# An antibody interface on a DUF721 domain

The target was a DUF721 domain-containing protein from Thermotogales: MLTLKNAIKELSRTNSFFQKVYFLSILSEKSQEIFGQIIAKHIKFIEYKEGTLSIECDDCIWASEIRKMSRQIKKRIYNIVQIKVDKIIVSC

The starting binder was an antibody Fv: VH: QVQLQQPGAELVKPGASVKMSCKASGYTFIDSSMTWVKQRPGQGLEWIGDIISDDGNTNYNEKFKSKATLTVDTSSSTAYMQLRSLTSEDSAVYYCARIDFNLDNLDSLSFYWGQGTSVTVSS VL: DIVLTQSPVSLAVSLGQRATISCRASESVDAHGFKRLYWYQQKPGQAPKLLIYRASNLQSGIPARFSGSGSRTDFTLTIHPVEADDVATYYCQQDLPEGSTFGGGTKLEIK

Predicted starting complex, target first:
């Protein structure tokens, strides 16, 4: 029997809601690999839509750090989880 | 290995503008940001602002918002600062500086300062 | 803007003794333990040189006799033992998203 995760992965190829669910689950699972141990504790992944990733930070200081490193973060996301991110929006 | 090359001196007239460069080498310019700092002779350091090389987003000290404009040219790995409406108060050394963070260890930091551009506003 | 107040404005310390420089911020520069405070050394005619980043982390190539401590609004740079090469002006800097500011500087001399 295929896992629920595999079913969501297949639905994500043609449905934006399931793409959001699948991508956010993968990003959350790998957040420490992507951001490191310290930064990962202070962020939440809120939304993914059409290459735009939305991240919420628990403090504006972390939002500033992520904004400064956004190009590096996009590269790491692609290399680690093969999710293409064209734009990162960061809120606090 | 990392170098931030700034012109050594600029002599300018009151009321004019000057645009100074900071040419970066030895690192991936677009992955980083650039900070600009002012130091008047015999005085302390003042932060002017910073710019993200990727998208050109800037953050300015309120004191300098009407005085300075920060830009980047990623094709030449060069950051620029333009100062307008120059007065004798603008006579100073202007530094560019960069700081890189290691995403896997925030206790690791790369930084480097340029040697500064000395701006003299003739009065 | 966050004001950084350094004290003392100047100090004279005997060789081999301890120099202590204070930096007090008007608001917290701490993001859940992540302290955005830096210490620089500047000698006349030279660019500032980073000594300490994030309050307590010694920059590569800086002697272990330099150390930093503190949190939130109260930070300290310590030089022990003081050597002749340490004659300089020292600045603290905060780097928050609202904008960065520097302290007014502290001049260290050998007495």

The site was mostly helical. Target Ile38, Ile39, Ile61, Trp62 and Met69 offered hydrophobic surface, with acidic Asp59 and Glu65 nearby, and a basic stretch ran from Arg67 to Arg76. Heavy-chain loops covered the basic stretch and reached the hydrophobic patch, while light-chain loops gathered around target Ile61 and Glu65.

All structures and binding outcomes here were estimated by computation, and none was measured. Residues are numbered sequentially along each chain, not by an antibody scheme. Each design was made from, and compared with, the best so far, called the reference.

## CDR-L1 and the heavy-chain loops

Design 1 combined heavy-chain Asp55→Ile with light-chain Ala31→Asp and was predicted to lower affinity. Heavy-chain Asp55 had no stable contact, while light-chain Ala31 had rested against target Ile61. A carboxylate may suit that hydrophobic neighbour poorly, but the variant could not be placed reliably, so the cause stayed uncertain.

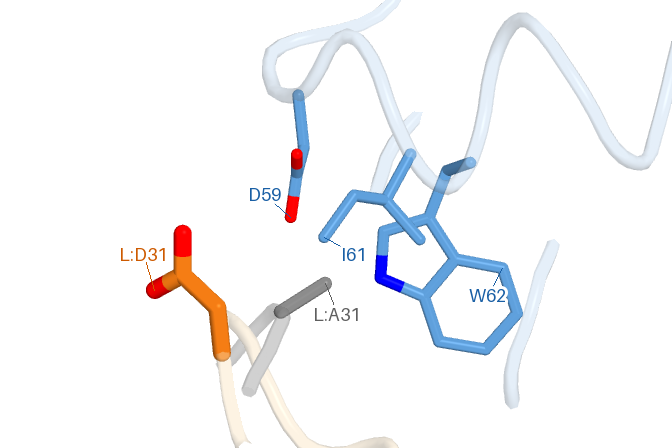
Light-chain Ala31→Asp near target Asp59, Ile61 and Trp62, with the old side chain gray, the new one orange and target residues blue. In every panel, a dashed line is a polar contact in that particular model; the discussion ignores those that don't recur across predictions.

Design 2 made heavy-chain Phe101→Tyr and light-chain His32→Ser and Glu98→Lys. Of the two, reference and variant, the better predicted binder was the variant. In CDR-H3, Tyr101 kept the contact with target Glu65, added Lys68 and Met69, and made a backbone hydrogen bond to Gln72. Light-chain His32 had lain against target His42 and Asp59; the smaller serine hydrogen-bonded to Asp59 and Trp62 and touched Ile61. Light-chain position 98 made no lasting contact either way. No edit could be credited alone, and all three entered the reference.

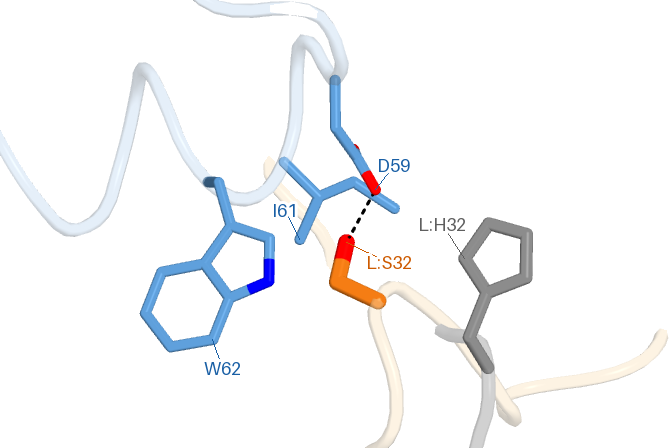
Light-chain His32→Ser with target Asp59, Ile61 and Trp62, the old binder overlaid on the new pose.

Design 3 made heavy-chain Asp54→Thr, Leu103→Asp and Leu106→Val, and the predicted interaction suffered. In CDR-H2, Thr54 lost the aspartate's hydrogen bond to target Ser70 and salt bridge to Lys74. Asp103 traded the leucine's packing against target Met69, Gln72, Ile73 and Arg76 for salt bridges to Arg71 and Lys75. Val106 gave up target Ile38, Ile39 and Trp62 while reaching Phe35, and the pose shifted. The new ion pairs apparently did not repay these losses.

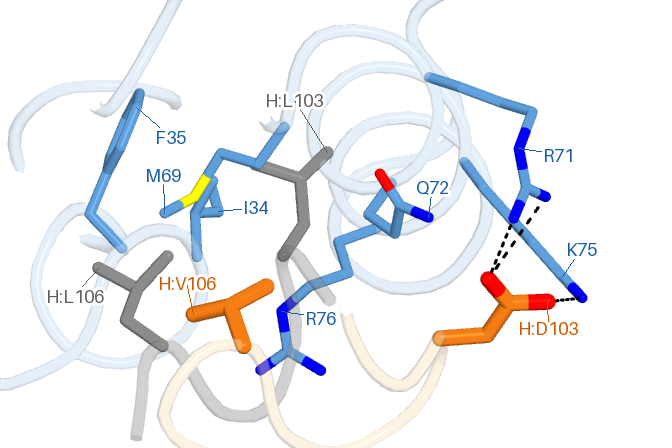
Heavy-chain Leu103→Asp and Leu106→Val near target Phe35, Met69, Arg71 and Lys75, the old binder overlaid on the new pose.

Design 4 made light-chain Ser32→Gly and, all told, was predicted to bind about as strongly as the reference. Glycine lost the hydrogen bond to target Asp59 and the side-chain packing but kept the backbone bond to Trp62. The hydroxyl therefore seemed dispensable, though the reference kept serine.

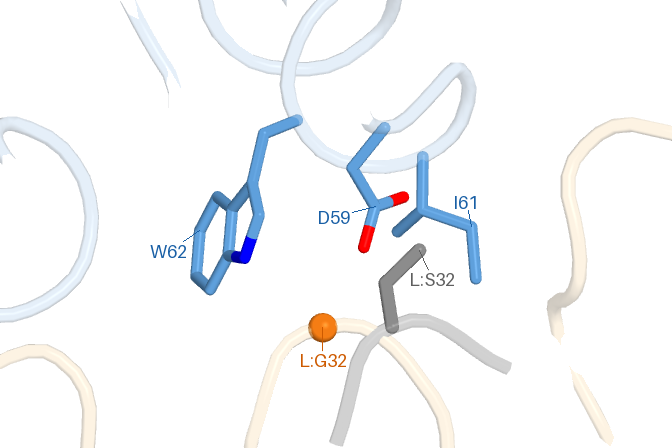
Light-chain Ser32→Gly with target Asp59, Ile61 and Trp62.

## CDR-H1 and target Arg71

Design 5, heavy-chain Phe29→Asp, gave a large predicted improvement over the reference. The phenylalanine had no stable target contact, whereas aspartate formed a salt bridge with target Arg71. Nearby, heavy-chain Asp31 exchanged its own bridge to Arg71 for packing against target Lys68 and Met69 and a hydrogen bond to the Arg71 backbone. An acid suits this basic surface, and the reseating of the loop may have mattered as much as the charge. This became the reference.

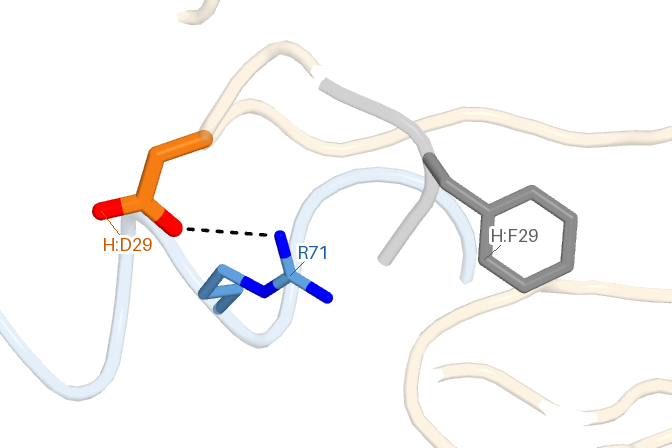
Heavy-chain Phe29→Asp with target Arg71, the old binder overlaid on the new pose.

Design 6 paired heavy-chain Asp31→Tyr with light-chain Arg54→Asn and was predicted to lower affinity sharply. Heavy-chain Asp31 had nestled among target Lys68, Met69, Arg71 and Gln72, hydrogen-bonding to the latter two; the bulky tyrosine only grazed Arg71. In CDR-L2, asparagine lost the arginine's salt bridge to target Glu65, and the pose moved. Either loss could have contributed.

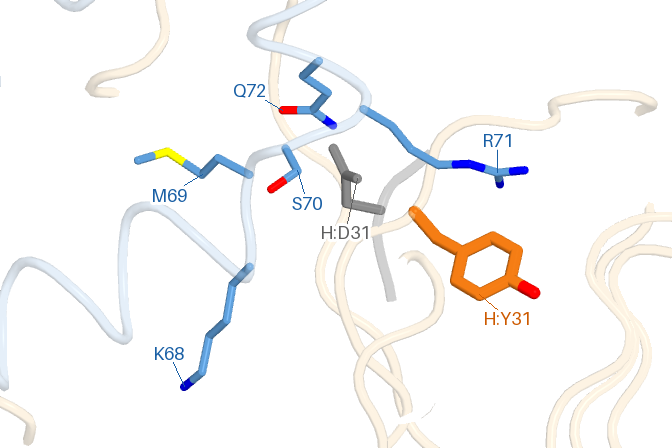
Heavy-chain Asp31→Tyr with target Lys68, Met69, Arg71 and Gln72.

Design 7 made heavy-chain Tyr27→Ser, Asp31→Thr and Ile52→Pro. Of the two, the reference was by far the better predicted binder. Position 27 had no steady contact before or after. Thr31 retained none of the aspartate's network, and Pro52 lost the isoleucine's contact with target Arg67. Small size alone thus seemed insufficient at position 31, although proline might also have distorted CDR-H2.

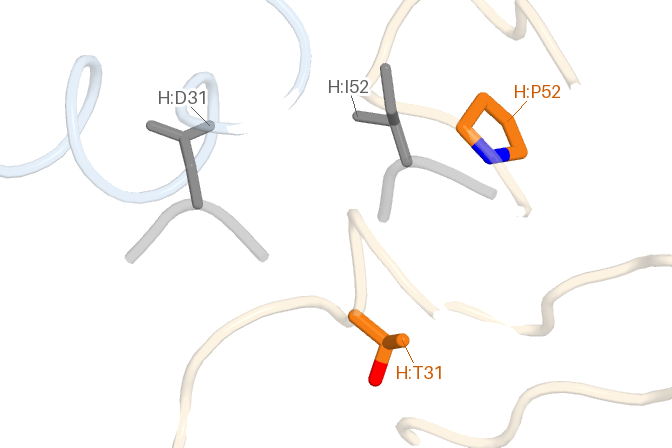
Heavy-chain Asp31→Thr and Ile52→Pro, the old binder overlaid on the new pose, with no target residue near enough to draw.

## CDR-H2, CDR-H3 and the basic stretch

Design 8 made heavy-chain Tyr101→Trp, Leu103→Val and Asp104→Glu, and the predicted interaction suffered greatly. Trp101 touched more target residues but lost the backbone bond to Gln72. Val103 left target Met69 and Ile73 for Lys75, and Glu104 replaced the salt bridge to Arg76 with a backbone hydrogen bond. Heavy-chain Asp31 also lost contacts, suggesting that reshaping CDR-H3 had unsettled CDR-H1.

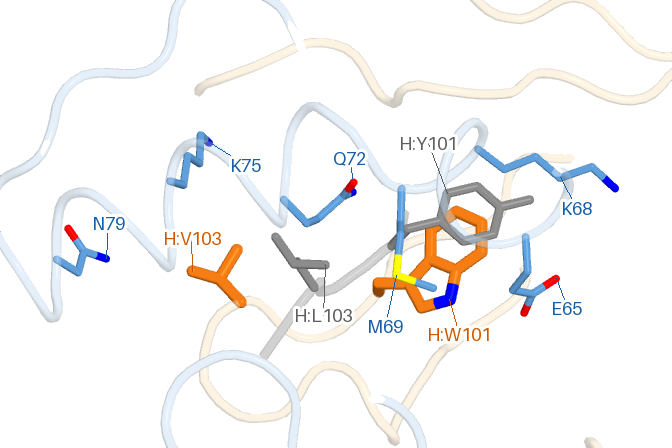
Heavy-chain Leu103→Val and Tyr101→Trp near target Glu65, Lys68, Met69, Gln72 and Lys75, the old binder overlaid on the new pose.

Design 9 combined heavy-chain Asp54→Ala with light-chain Phe34→Tyr and, all told, was predicted to bind far more weakly. Alanine could not keep the polar links to target Ser70 and Lys74. Light-chain Tyr34 added target Ile38 and Glu65 to the phenylalanine's contact with Trp62, but the pose shifted and heavy-chain Asp31 lost its hold on Lys68 and Met69. The two edits' effects could not be separated.

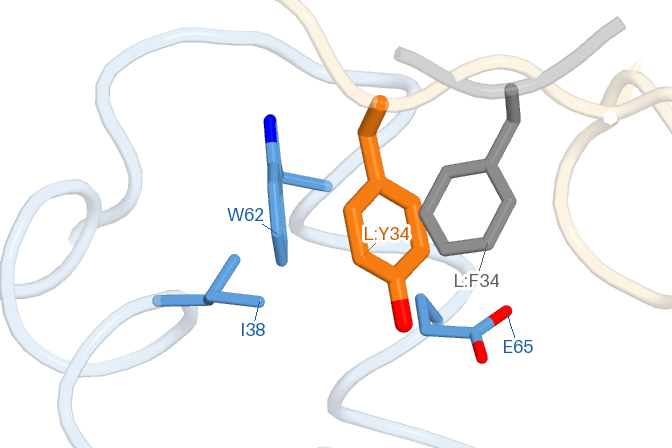
Light-chain Phe34→Tyr with target Ile38, Trp62 and Glu65.

Design 10, heavy-chain Asp54→Glu, showed a steep predicted decline from the reference. Glutamate kept both the hydrogen bond to target Ser70 and the salt bridge to Lys74, so its own contacts did not explain the result. Elsewhere, heavy-chain Asp29 lost its bridge to target Arg71, and Asp31 its packing against Lys68 and Met69. One extra methylene may have been enough to change how the neighbouring loop sat.

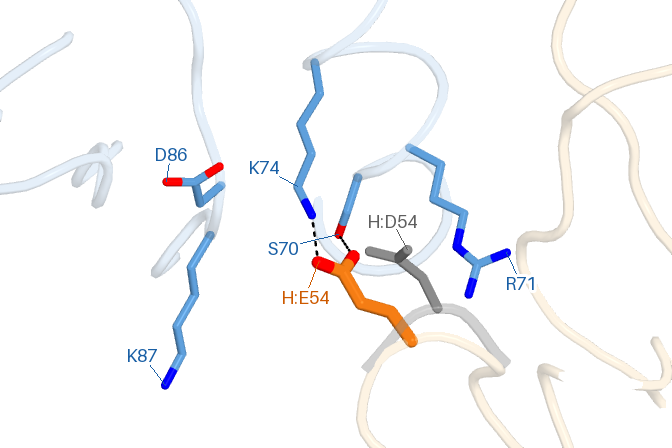
Heavy-chain Asp54→Glu with target Ser70, Arg71 and Lys74.

Design 11 made heavy-chain Leu103→Val alone and was predicted to lower affinity. Valine kept target Gln72 and reached Lys75 but no longer met Met69, Ile73 or the side of Arg76. Heavy-chain Asp31 again lost its close seating. The shorter, β-branched side chain probably fitted this groove less well than leucine.

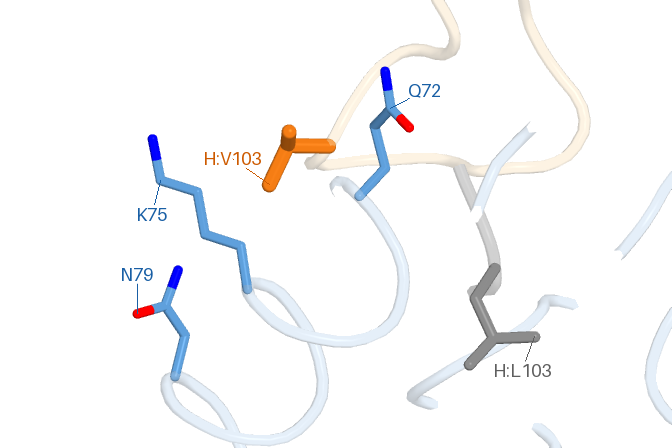
Heavy-chain Leu103→Val near target Gln72, Lys75 and Asn79, the old binder overlaid on the new pose.

Design 12 joined heavy-chain Asp31→Tyr and Tyr101→Trp. Of the two, the reference was the much stronger predicted binder. Tyr31 once more merely brushed target Arg71, and heavy-chain Asp29 lost its salt bridge. Trp101 kept target Met69 and the backbone bond to Gln72, exchanging Lys68 for Glu65. The larger contact loss was at position 31, making it the likelier cause, though neither edit was isolated.

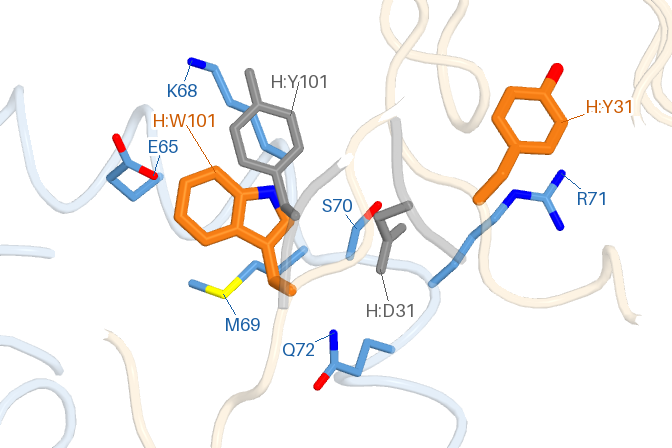
Heavy-chain Asp31→Tyr and Tyr101→Trp with target Glu65, Lys68, Met69, Arg71 and Gln72.

## The hydrophobic patch and its borders

Design 13 paired heavy-chain Leu106→Pro with light-chain Pro97→Arg, and the predicted interaction was essentially unaffected. Heavy-chain Pro106, still nonpolar, kept target Ile39 and Trp62 but lost Met69. In CDR-L3, arginine hardly reached target Ile61, where proline had met both Ile61 and Ser64. New contacts from light-chain Ser32 and Phe34 to Ile61 may have compensated. Neither edit was kept.

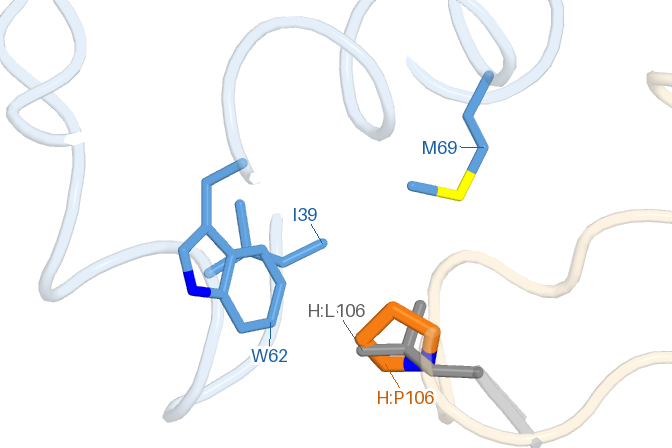
Heavy-chain Leu106→Pro with target Ile39, Trp62 and Met69.

Design 14 made heavy-chain Ile30→Leu and Tyr101→His and, all told, was predicted to bind more strongly. Ile30 had only skimmed target Arg71, whereas Leu30 made a backbone hydrogen bond to it. Heavy-chain Asp29 also switched from a salt bridge to a backbone bond with Arg71, so that ion pair appeared not to be essential. His101 preserved the tyrosine's contacts with target Lys68, Met69 and Gln72. A better CDR-H1 backbone fit was a plausible but unproven cause, and both edits entered the reference.

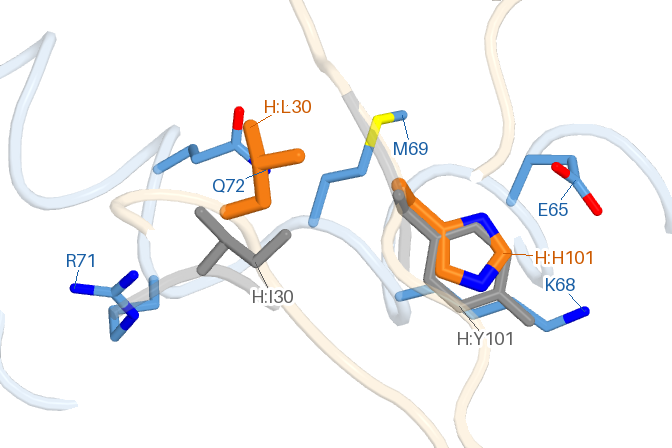
Heavy-chain Tyr101→His and Ile30→Leu with target Lys68, Met69, Arg71 and Gln72.

Design 15, heavy-chain Asp29→Gly with Leu103→Phe, showed a large predicted decline from the reference. Glycine lost the bond to target Arg71. Phenylalanine extended the leucine's packing to target Phe35 and Ile39 but gave up the backbone bond to Gln72, while heavy-chain Asp31 lost contacts with Lys68, Met69 and Gln72. A more flexible CDR-H1, an oversized ring, or both could have been responsible.

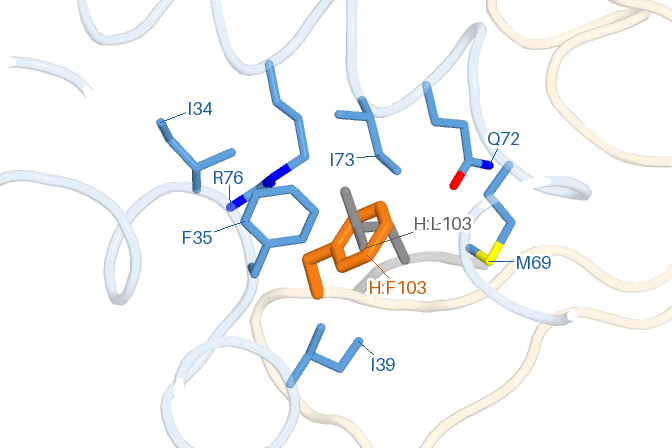
Heavy-chain Leu103→Phe with target Phe35, Ile39, Met69, Gln72, Ile73 and Arg76.

Design 16 made heavy-chain Leu30→Tyr, Asp31→His and Asp54→Glu and was predicted to lower affinity. Tyr30 exchanged the backbone bond to target Arg71 for contact with Gln72, and His31 made only glancing contact with Lys68 and Arg71. Glu54 bridged both target Arg71 and Lys74 but no longer hydrogen-bonded to Ser70. Added salt bridges seemingly could not replace the CDR-H1 hydrogen bonds.

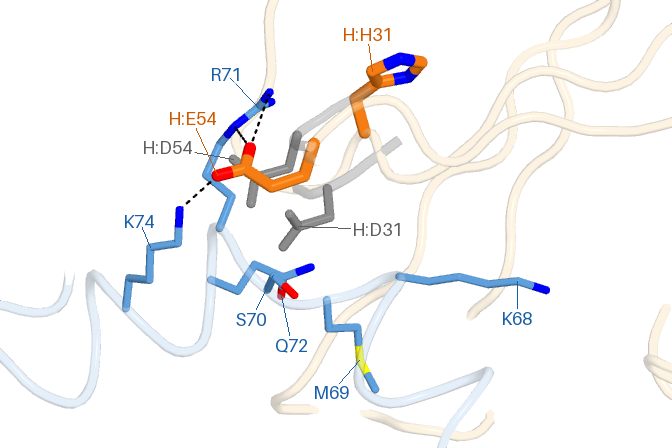
Heavy-chain Asp31→His and Asp54→Glu with target Lys68, Ser70, Arg71, Gln72 and Lys74.

Design 17 repeated light-chain Ser32→Gly on the newer reference. Of the two, neither was clearly the better predicted binder. Glycine lost the hydrogen bonds to target Asp59 and Trp62 and stayed only loosely against Ile61 and Trp62. These contacts again appeared to count for little, and serine stayed.

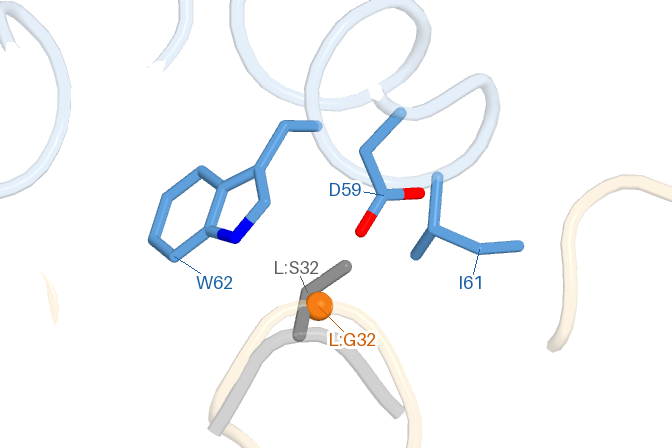
Light-chain Ser32→Gly beside target Asp59, Ile61 and Trp62.

## What the target wants

The best overall was design 14, which differed from the start by heavy-chain Phe29→Asp, Ile30→Leu and Phe101→His and light-chain His32→Ser and Glu98→Lys. It was predicted to bind far better than the start, with moderate confidence in the modelled interface.

Its sequence was: VH: QVQLQQPGAELVKPGASVKMSCKASGYTDLDSSMTWVKQRPGQGLEWIGDIISDDGNTNYNEKFKSKATLTVDTSSSTAYMQLRSLTSEDSAVYYCARIDHNLDNLDSLSFYWGQGTSVTVSS VL: DIVLTQSPVSLAVSLGQRATISCRASESVDASGFKRLYWYQQKPGQAPKLLIYRASNLQSGIPARFSGSGSRTDFTLTIHPVEADDVATYYCQQDLPKGSTFGGGTKLEIK

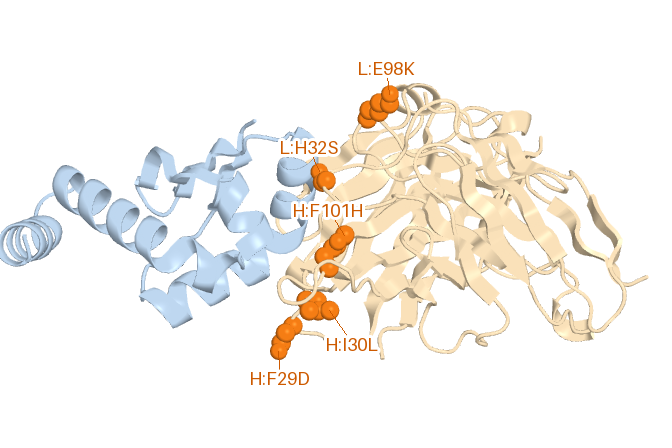
The whole final complex, with the target pale blue, the binder pale orange and side chains that differ from the start as orange spheres.

The predictions favored short acidic side chains at heavy-chain positions 29, 31 and 54, facing target Lys68 to Lys74, with Leu30 adding a backbone bond to Arg71. Asp31 looked central: after design 5, every predicted decline involved replacing it or disturbing its contacts. In CDR-H3, they favored histidine or tyrosine at 101 against target Lys68 and Met69, leucine at 103 against Met69 and Ile73, aspartate at 104 opposite Arg76, and a nonpolar residue at 106 that reached Ile39 and Trp62.

On the light chain, the favored arrangement kept Ala31 by target Ile61, Phe34 by Trp62, and Arg36 and Arg54 paired with Glu65, although none was tested alone. Serine and glycine served about equally at light-chain position 32.

The clearest edits to avoid, by prediction, were heavy-chain Asp54→Glu and Leu103→Val, each unfavorable alone. Heavy-chain Trp101 and replacements of Asp31 appeared only in disfavored combinations. Overall, the predictions favored a close fit of CDR-H1 against the basic helix over extra bulk or salt bridges gained at its expense.